# Minibinder variants against acidic leucine-rich nuclear phosphoprotein 32

The target was an acidic leucine-rich nuclear phosphoprotein 32 family member from Euteleostomi, possibly a single domain of it.

Target sequence: MEMKKRISLELRNRSPAEVRELVVDSCRSADGEVEGVTEEFSALEVLSMVNVGLGSLAKLPALPKLRKLEVSDNSISGGLDALAEKCPNLSYLNLSGNHIKELSSLQPLVEDDDAPAQGEKRKRDADDEGDDDDDE

Starting minibinder sequence: MIKYIFYIEREGGKYEVMMRIIDENGNNILEIRLSFETEEEAEEFIKEFAELYGDKYDVEYKIIQ

All structures and binding outcomes here were predicted by computation, and none was tested experimentally.

1. The first change was D55->H, at a position in the binder's helix that made no steady contact with the target. Predicted binding was essentially unchanged. Histidine found no partner either, and the starting design remained the parent sequence, the best so far and the basis for the next variant.

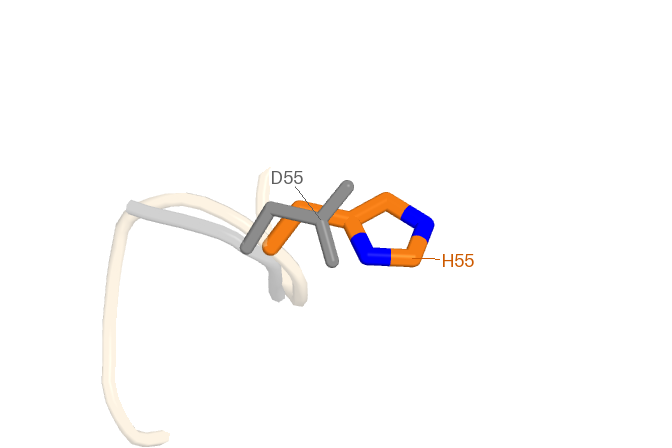
D55->H, with the old side chain in gray and the new one in orange; target residues, blue in other close-ups, were too distant to draw. Each close-up shows one of several predicted models, with close polar atoms joined by dashes; the text counts only contacts that most of the models share.

2. E60->R reversed a charge on the binder's fourth strand, where the glutamate had no lasting target contact. This variant was no different from the parent sequence in modelled binding and was not kept. Arginine also stayed off the interface, which probably explained the tolerance.

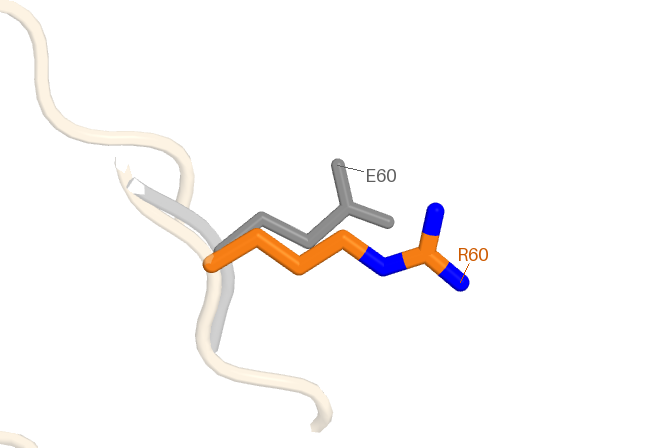
E60->R, with no target residue near enough to draw.

3. E31->M/Y57->W altered the binder's third strand and a loop. E31 had paired its backbone with target S91 and L93 and rested against Y92, while binder Y57 had hydrogen-bonded to the backbone of target V110 and D112. The prediction was no change in binding, and the parent sequence stayed. M31 preserved the strand contacts, as expected for a largely backbone interaction, but W57 had no steady partner. Binder I21 gained contact with target V110 as binder Y53 lost it, and target Y92 lost its packing with binder L30 and its hydrogen bond with R33. Gains and losses may have balanced.

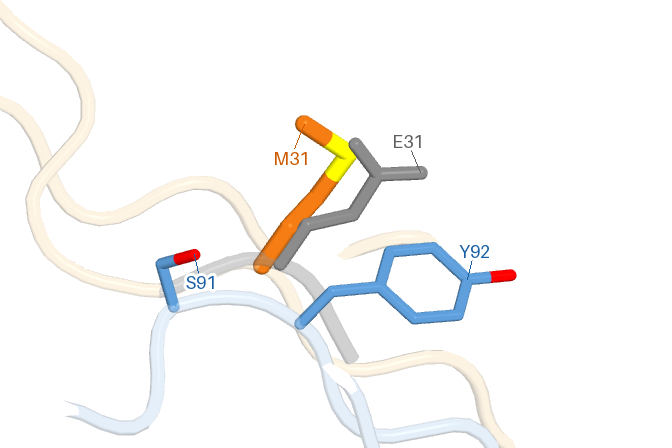
E31->M beside target S91 and Y92.

4. Y61->W enlarged an aromatic residue on the binder's fourth strand that had not engaged the target. In predicted binding the variant matched the parent sequence, which was retained. The larger ring likewise made no steady contact.

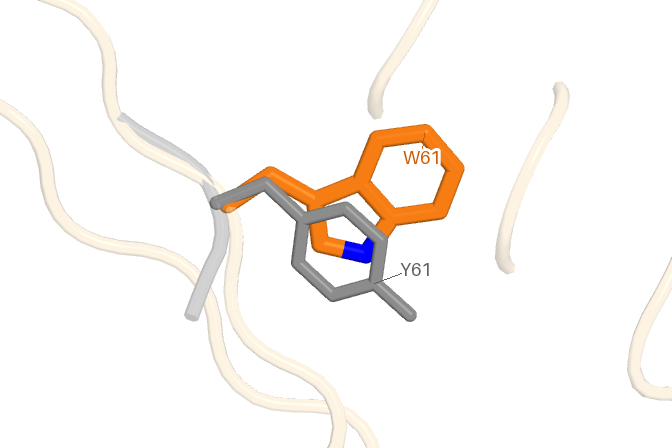
Y61->W, with no target residue within drawing range.

5. F36->D put a carboxylate on the binder's third strand, where the phenylalanine had only grazed target K101. With this change, the binder was predicted to grip more loosely than the parent sequence, so F36 stayed. Aspartate also just brushed K101, forming no steady salt bridge, and binder L52 and Y53 lost contact with target L103. The ring may have helped position the binder's helix through internal packing.

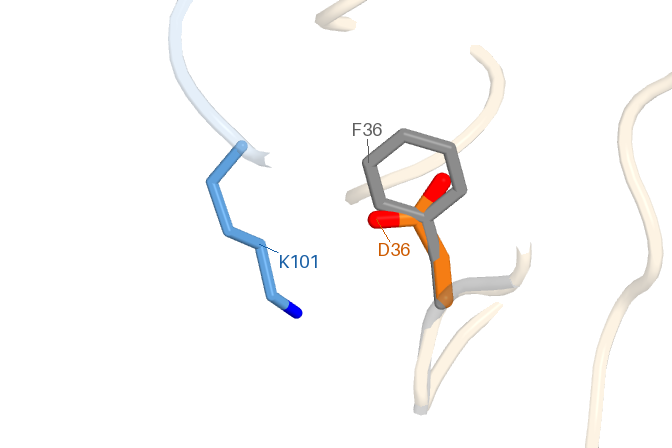
F36->D near target K101, with the old binder laid onto the new pose.

6. R33->L changed a third-strand binder residue that had hydrogen-bonded to target Y92, lain against Y92 and N94, and paired its backbone with L93, L95 and S96. Computed binding was about the same, and the change was not adopted. Leucine kept the packing and backbone bonds, suggesting that the hydrogen bond to Y92 was dispensable. Elsewhere, binder K56 gained a salt bridge to target D112, binder Y57 switched its hydrogen bond from that residue's backbone to its side chain, and binder E31 lost its packing against target Y92.

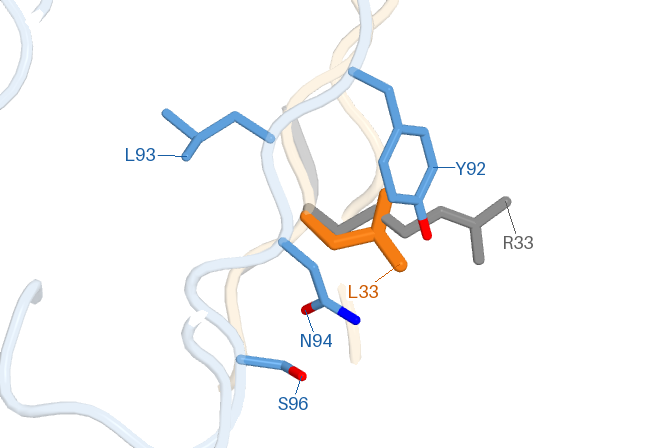
R33->L with target Y92, L93, N94 and S96.

7. M1->R/I2->R placed two arginines at the binder's N-terminus. M1 had lacked a steady partner, and I2 had only brushed target D112. This variant was a stronger predicted binder than the parent sequence and replaced it. R2 lay against D112, while R1 had no persistent contact. Added positive charge plausibly suited this acidic stretch of the target, although neither change was tested alone.

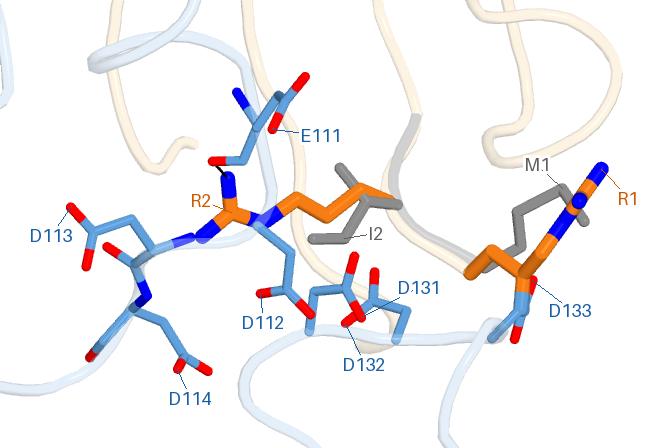
M1->R/I2->R near target E111, D112 to D114 and D131 to D133, with the old binder laid onto the new pose.

8. Y4->F removed a hydroxyl from the binder's first strand, where the tyrosine had rested on target V110 and hydrogen-bonded to its backbone. The result was a better predicted binder, which became the parent sequence. F4 kept the packing without the hydrogen bond, and binder Y53 lost contact with target L103. These losses did not explain the gain; perhaps a wholly nonpolar ring suited the surroundings of the valine better.

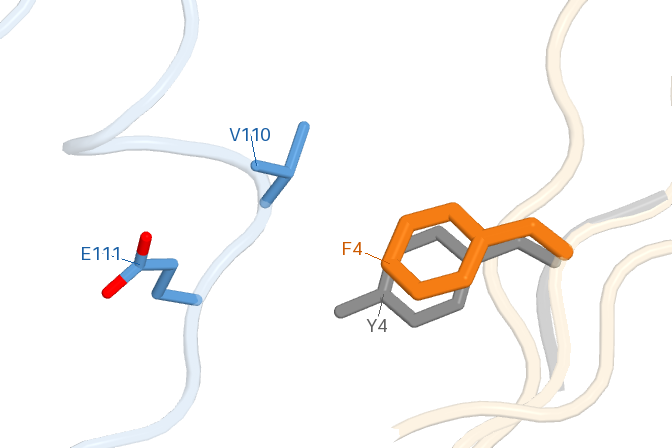
Y4->F beside target V110 and E111.

9. Y57->N shortened a binder loop residue that, in this parent sequence, had leaned on target D112 and hydrogen-bonded to both its backbone and its side chain. The variant underperformed the parent sequence in modelled binding and was dropped. N57 made no steady contact, and a new salt bridge from binder R2 to target D112 apparently did not compensate. Tryptophan had also lost this position's contacts in variant 3, without a penalty, so aromatic bulk may have mattered, though that variant differed elsewhere too.

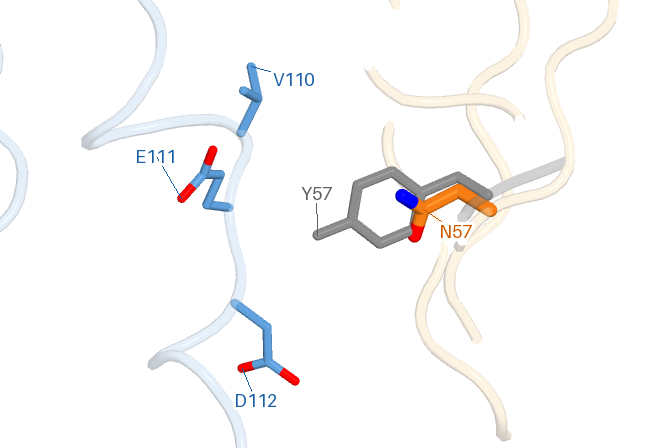
Y57->N with target V110, E111 and D112.

10. D55->H was tried again on the updated parent sequence, where this binder helix position still lacked a target partner. The binder was expected to grip about as tightly as before, and D55 was retained. Histidine again added no contact.

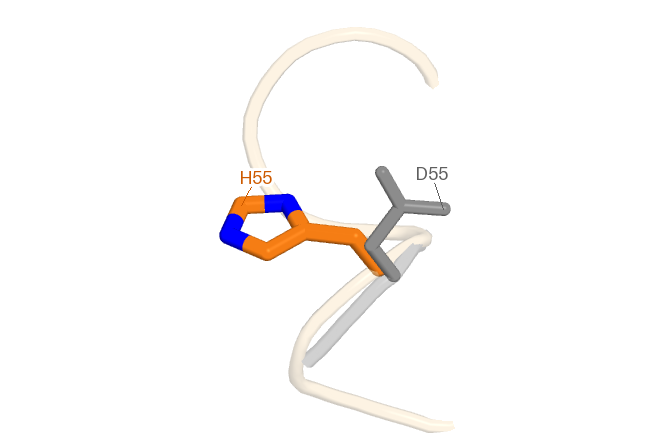
D55->H, with no target residue close enough to show.

11. F49->M replaced a ring in the binder's helix that had touched both target L103 and V110. Predicted binding was reduced, and the change was discarded. M49 reached only L103, which binder E48 now contacted as well. The slimmer, more flexible methionine seemed unable to span the two hydrophobic residues as the ring had.

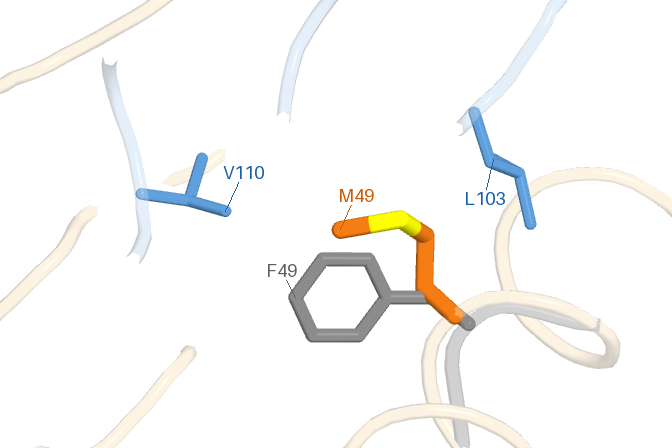
F49->M with target L103 and V110.

12. F4->I exchanged the binder's first-strand ring, which had sat against target V110, for a branched aliphatic side chain. This variant was a weaker predicted binder than the parent sequence and was set aside. I4 scarcely reached V110, although binder Y57 gained contact with it. Since tyrosine and phenylalanine had both packed there, the position probably needed a ring's reach as well as nonpolar character.

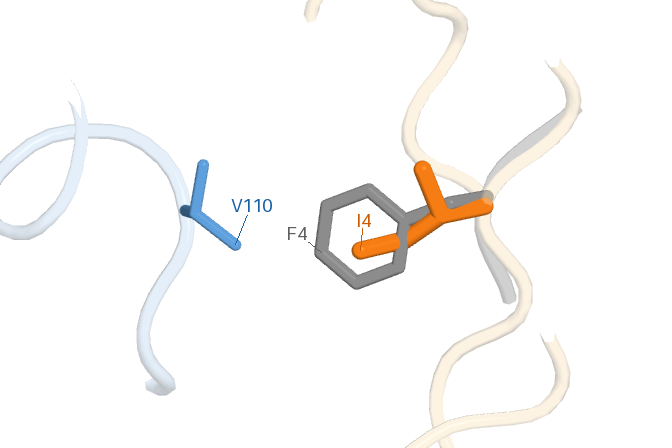
F4->I beside target V110.

13. R33->L was repeated on the current parent sequence, where the binder's arginine had the same contacts as before, including the hydrogen bond to target Y92. The prediction was again no change in binding, so R33 stayed. Leucine lost that bond but still covered target Y92 and N94 and preserved the backbone pairing, which appeared to be what counted here.

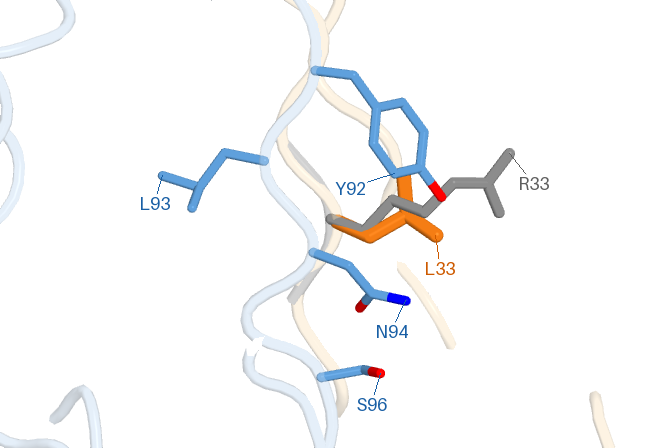
R33->L alongside target Y92, L93, N94 and S96.

14. E60->R was also repeated, at a fourth-strand binder position that still lay outside the interface. The variant matched the parent sequence in computed binding and was not carried forward. R60 found no partner, suggesting that extra positive charge did not help simply by being somewhere on the binder.

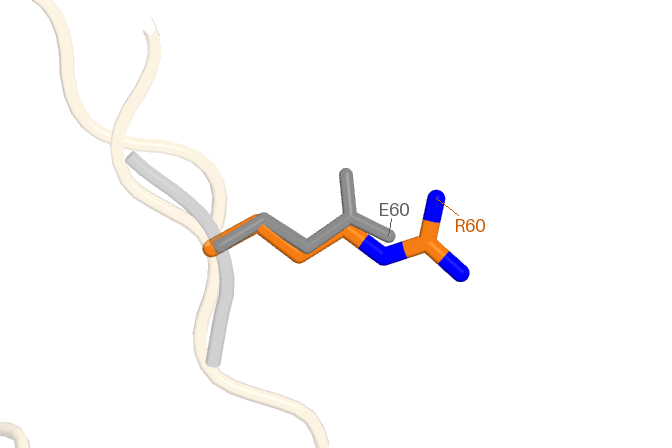
E60->R, with the target too distant to draw.

15. E48->H changed a binder helix residue that had only skimmed target L103. With histidine in place, the binder was predicted to hold about as tightly as the parent sequence, which was kept. H48 made the same marginal contact, so this position probably contributed little with either side chain.

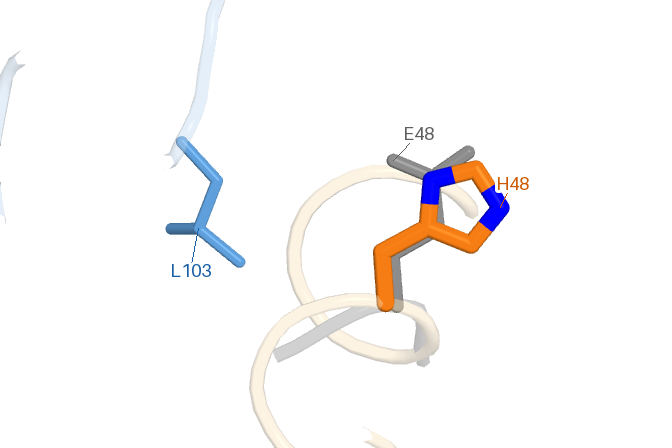
E48->H near target L103.

16. E16->R reversed the charge of a second-strand binder residue that had hydrogen-bonded to target S96. Modelled binding was reduced, and E16 was retained. Arginine only grazed S96, and binder M19 lost contact with target V110. A carboxylate can accept a hydrogen bond from serine whereas an arginine side chain cannot, which may have accounted for the decline.

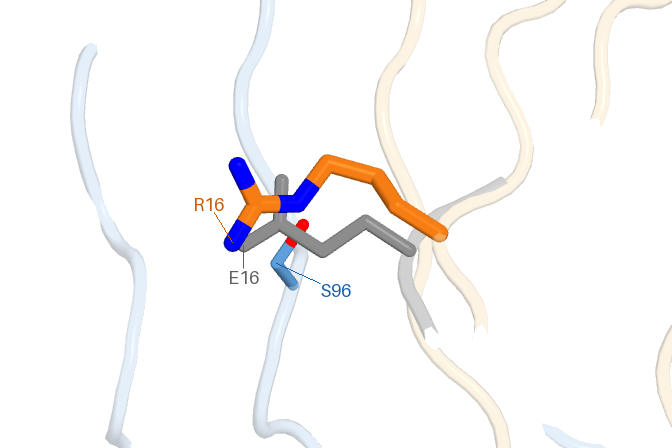
E16->R beside target S96.

17. I32->V/Y53->T shortened two binder side chains. On the third strand, I32 had nestled against target L93 and L109; in the helix, binder Y53 had contacted target V110 and E111 and hydrogen-bonded to the latter. This variant was a far weaker predicted binder than the parent sequence and was dropped. V32 reached only L93, T53 had no steady contact, and binder Y57 lost its hydrogen bond to the side chain of target D112. Underfilled packing was the likely cause, but the two changes could not be separated.

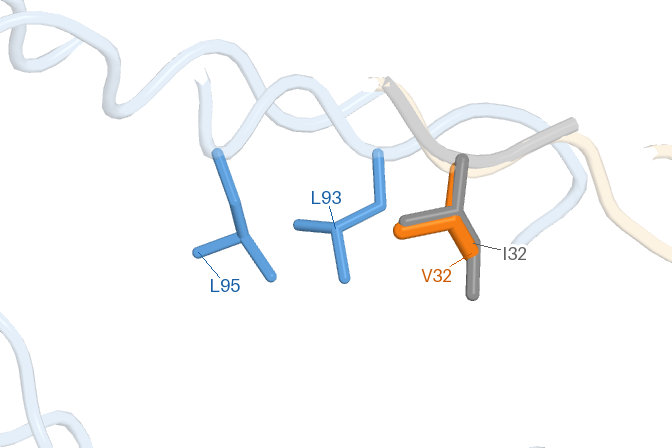
I32->V with target L93 and L95, the old binder laid onto the new pose.

18. R2->N/L30->Q introduced two amides into the binder. R2, in the N-terminal loop, had hydrogen-bonded to the backbone of target V110 and lain against D112, while third-strand L30 had contacted target L90, S91, Y92 and L109. The prediction was a much worse binder, and the parent sequence stood. N2 hardly reached D112. Q30 touched S91 and hydrogen-bonded to the backbone of L90, but lost the packing against both leucines and the tyrosine. The loss of hydrophobic contact, of the long positive side chain, or of both could have been responsible.

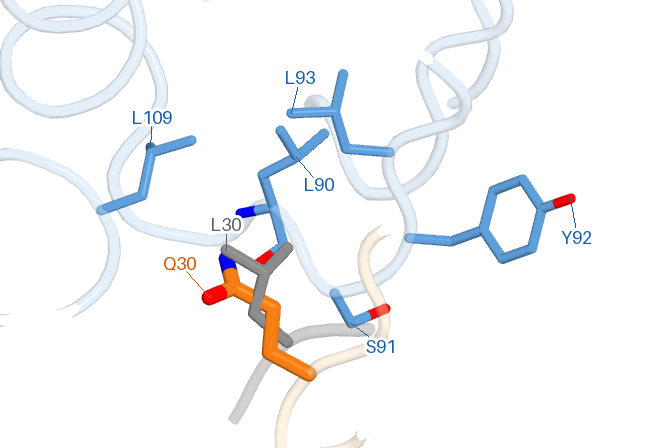
L30->Q with target L90, S91, Y92, L93 and L109.

The best design overall was variant 8, which carried M1->R/I2->R/Y4->F. It was predicted to bind better than the starting design, and its interface was modelled with confidence.

Final sequence: RRKFIFYIEREGGKYEVMMRIIDENGNNILEIRLSFETEEEAEEFIKEFAELYGDKYDVEYKIIQ

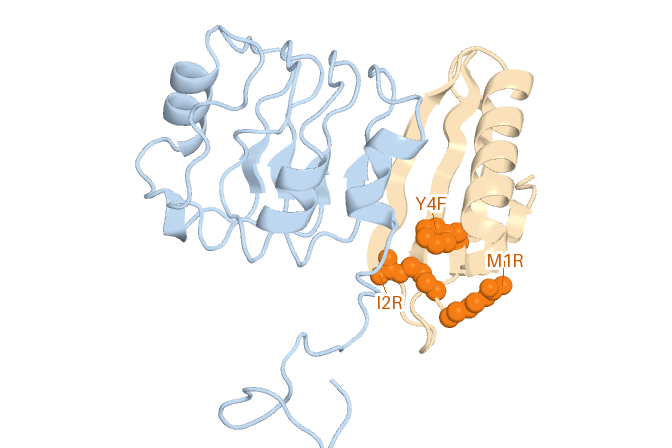
The final complex, with the target in pale blue, the binder in pale orange and the side chains that differ from the start as orange spheres.

The predictions favored a binder whose third strand paired with the target's edge, using the backbone of positions 31 and 33 to bond with target S91, L93, L95 and S96. Side chains there had some freedom: leucine was tolerated at 33, as was methionine at 31 within a double change. Binder L30, I32 and L34 supplied hydrophobic packing alongside, and glutamate at 16 offered a hydrogen-bond acceptor to target S96.

The target's hydrophobic helix face, formed by L103, L106 and V110, was covered by binder F4, M19, I21, F45, F49, L52 and Y53. Phenylalanine was the best residue tried at 4 and 49, and also at 36 near target K101. Beside the acidic stretch beginning at target E111, the predictions favored the pair of N-terminal arginines and an aromatic residue at binder position 57.

The changes to avoid, by these predictions, were replacing the rings at binder positions 4, 36, 49 or 57 with smaller side chains, reversing the charge at 16, shrinking 32 and 53 together, and putting amides at both 2 and 30. The changes tried at 48, 55, 60 and 61 made no appreciable difference.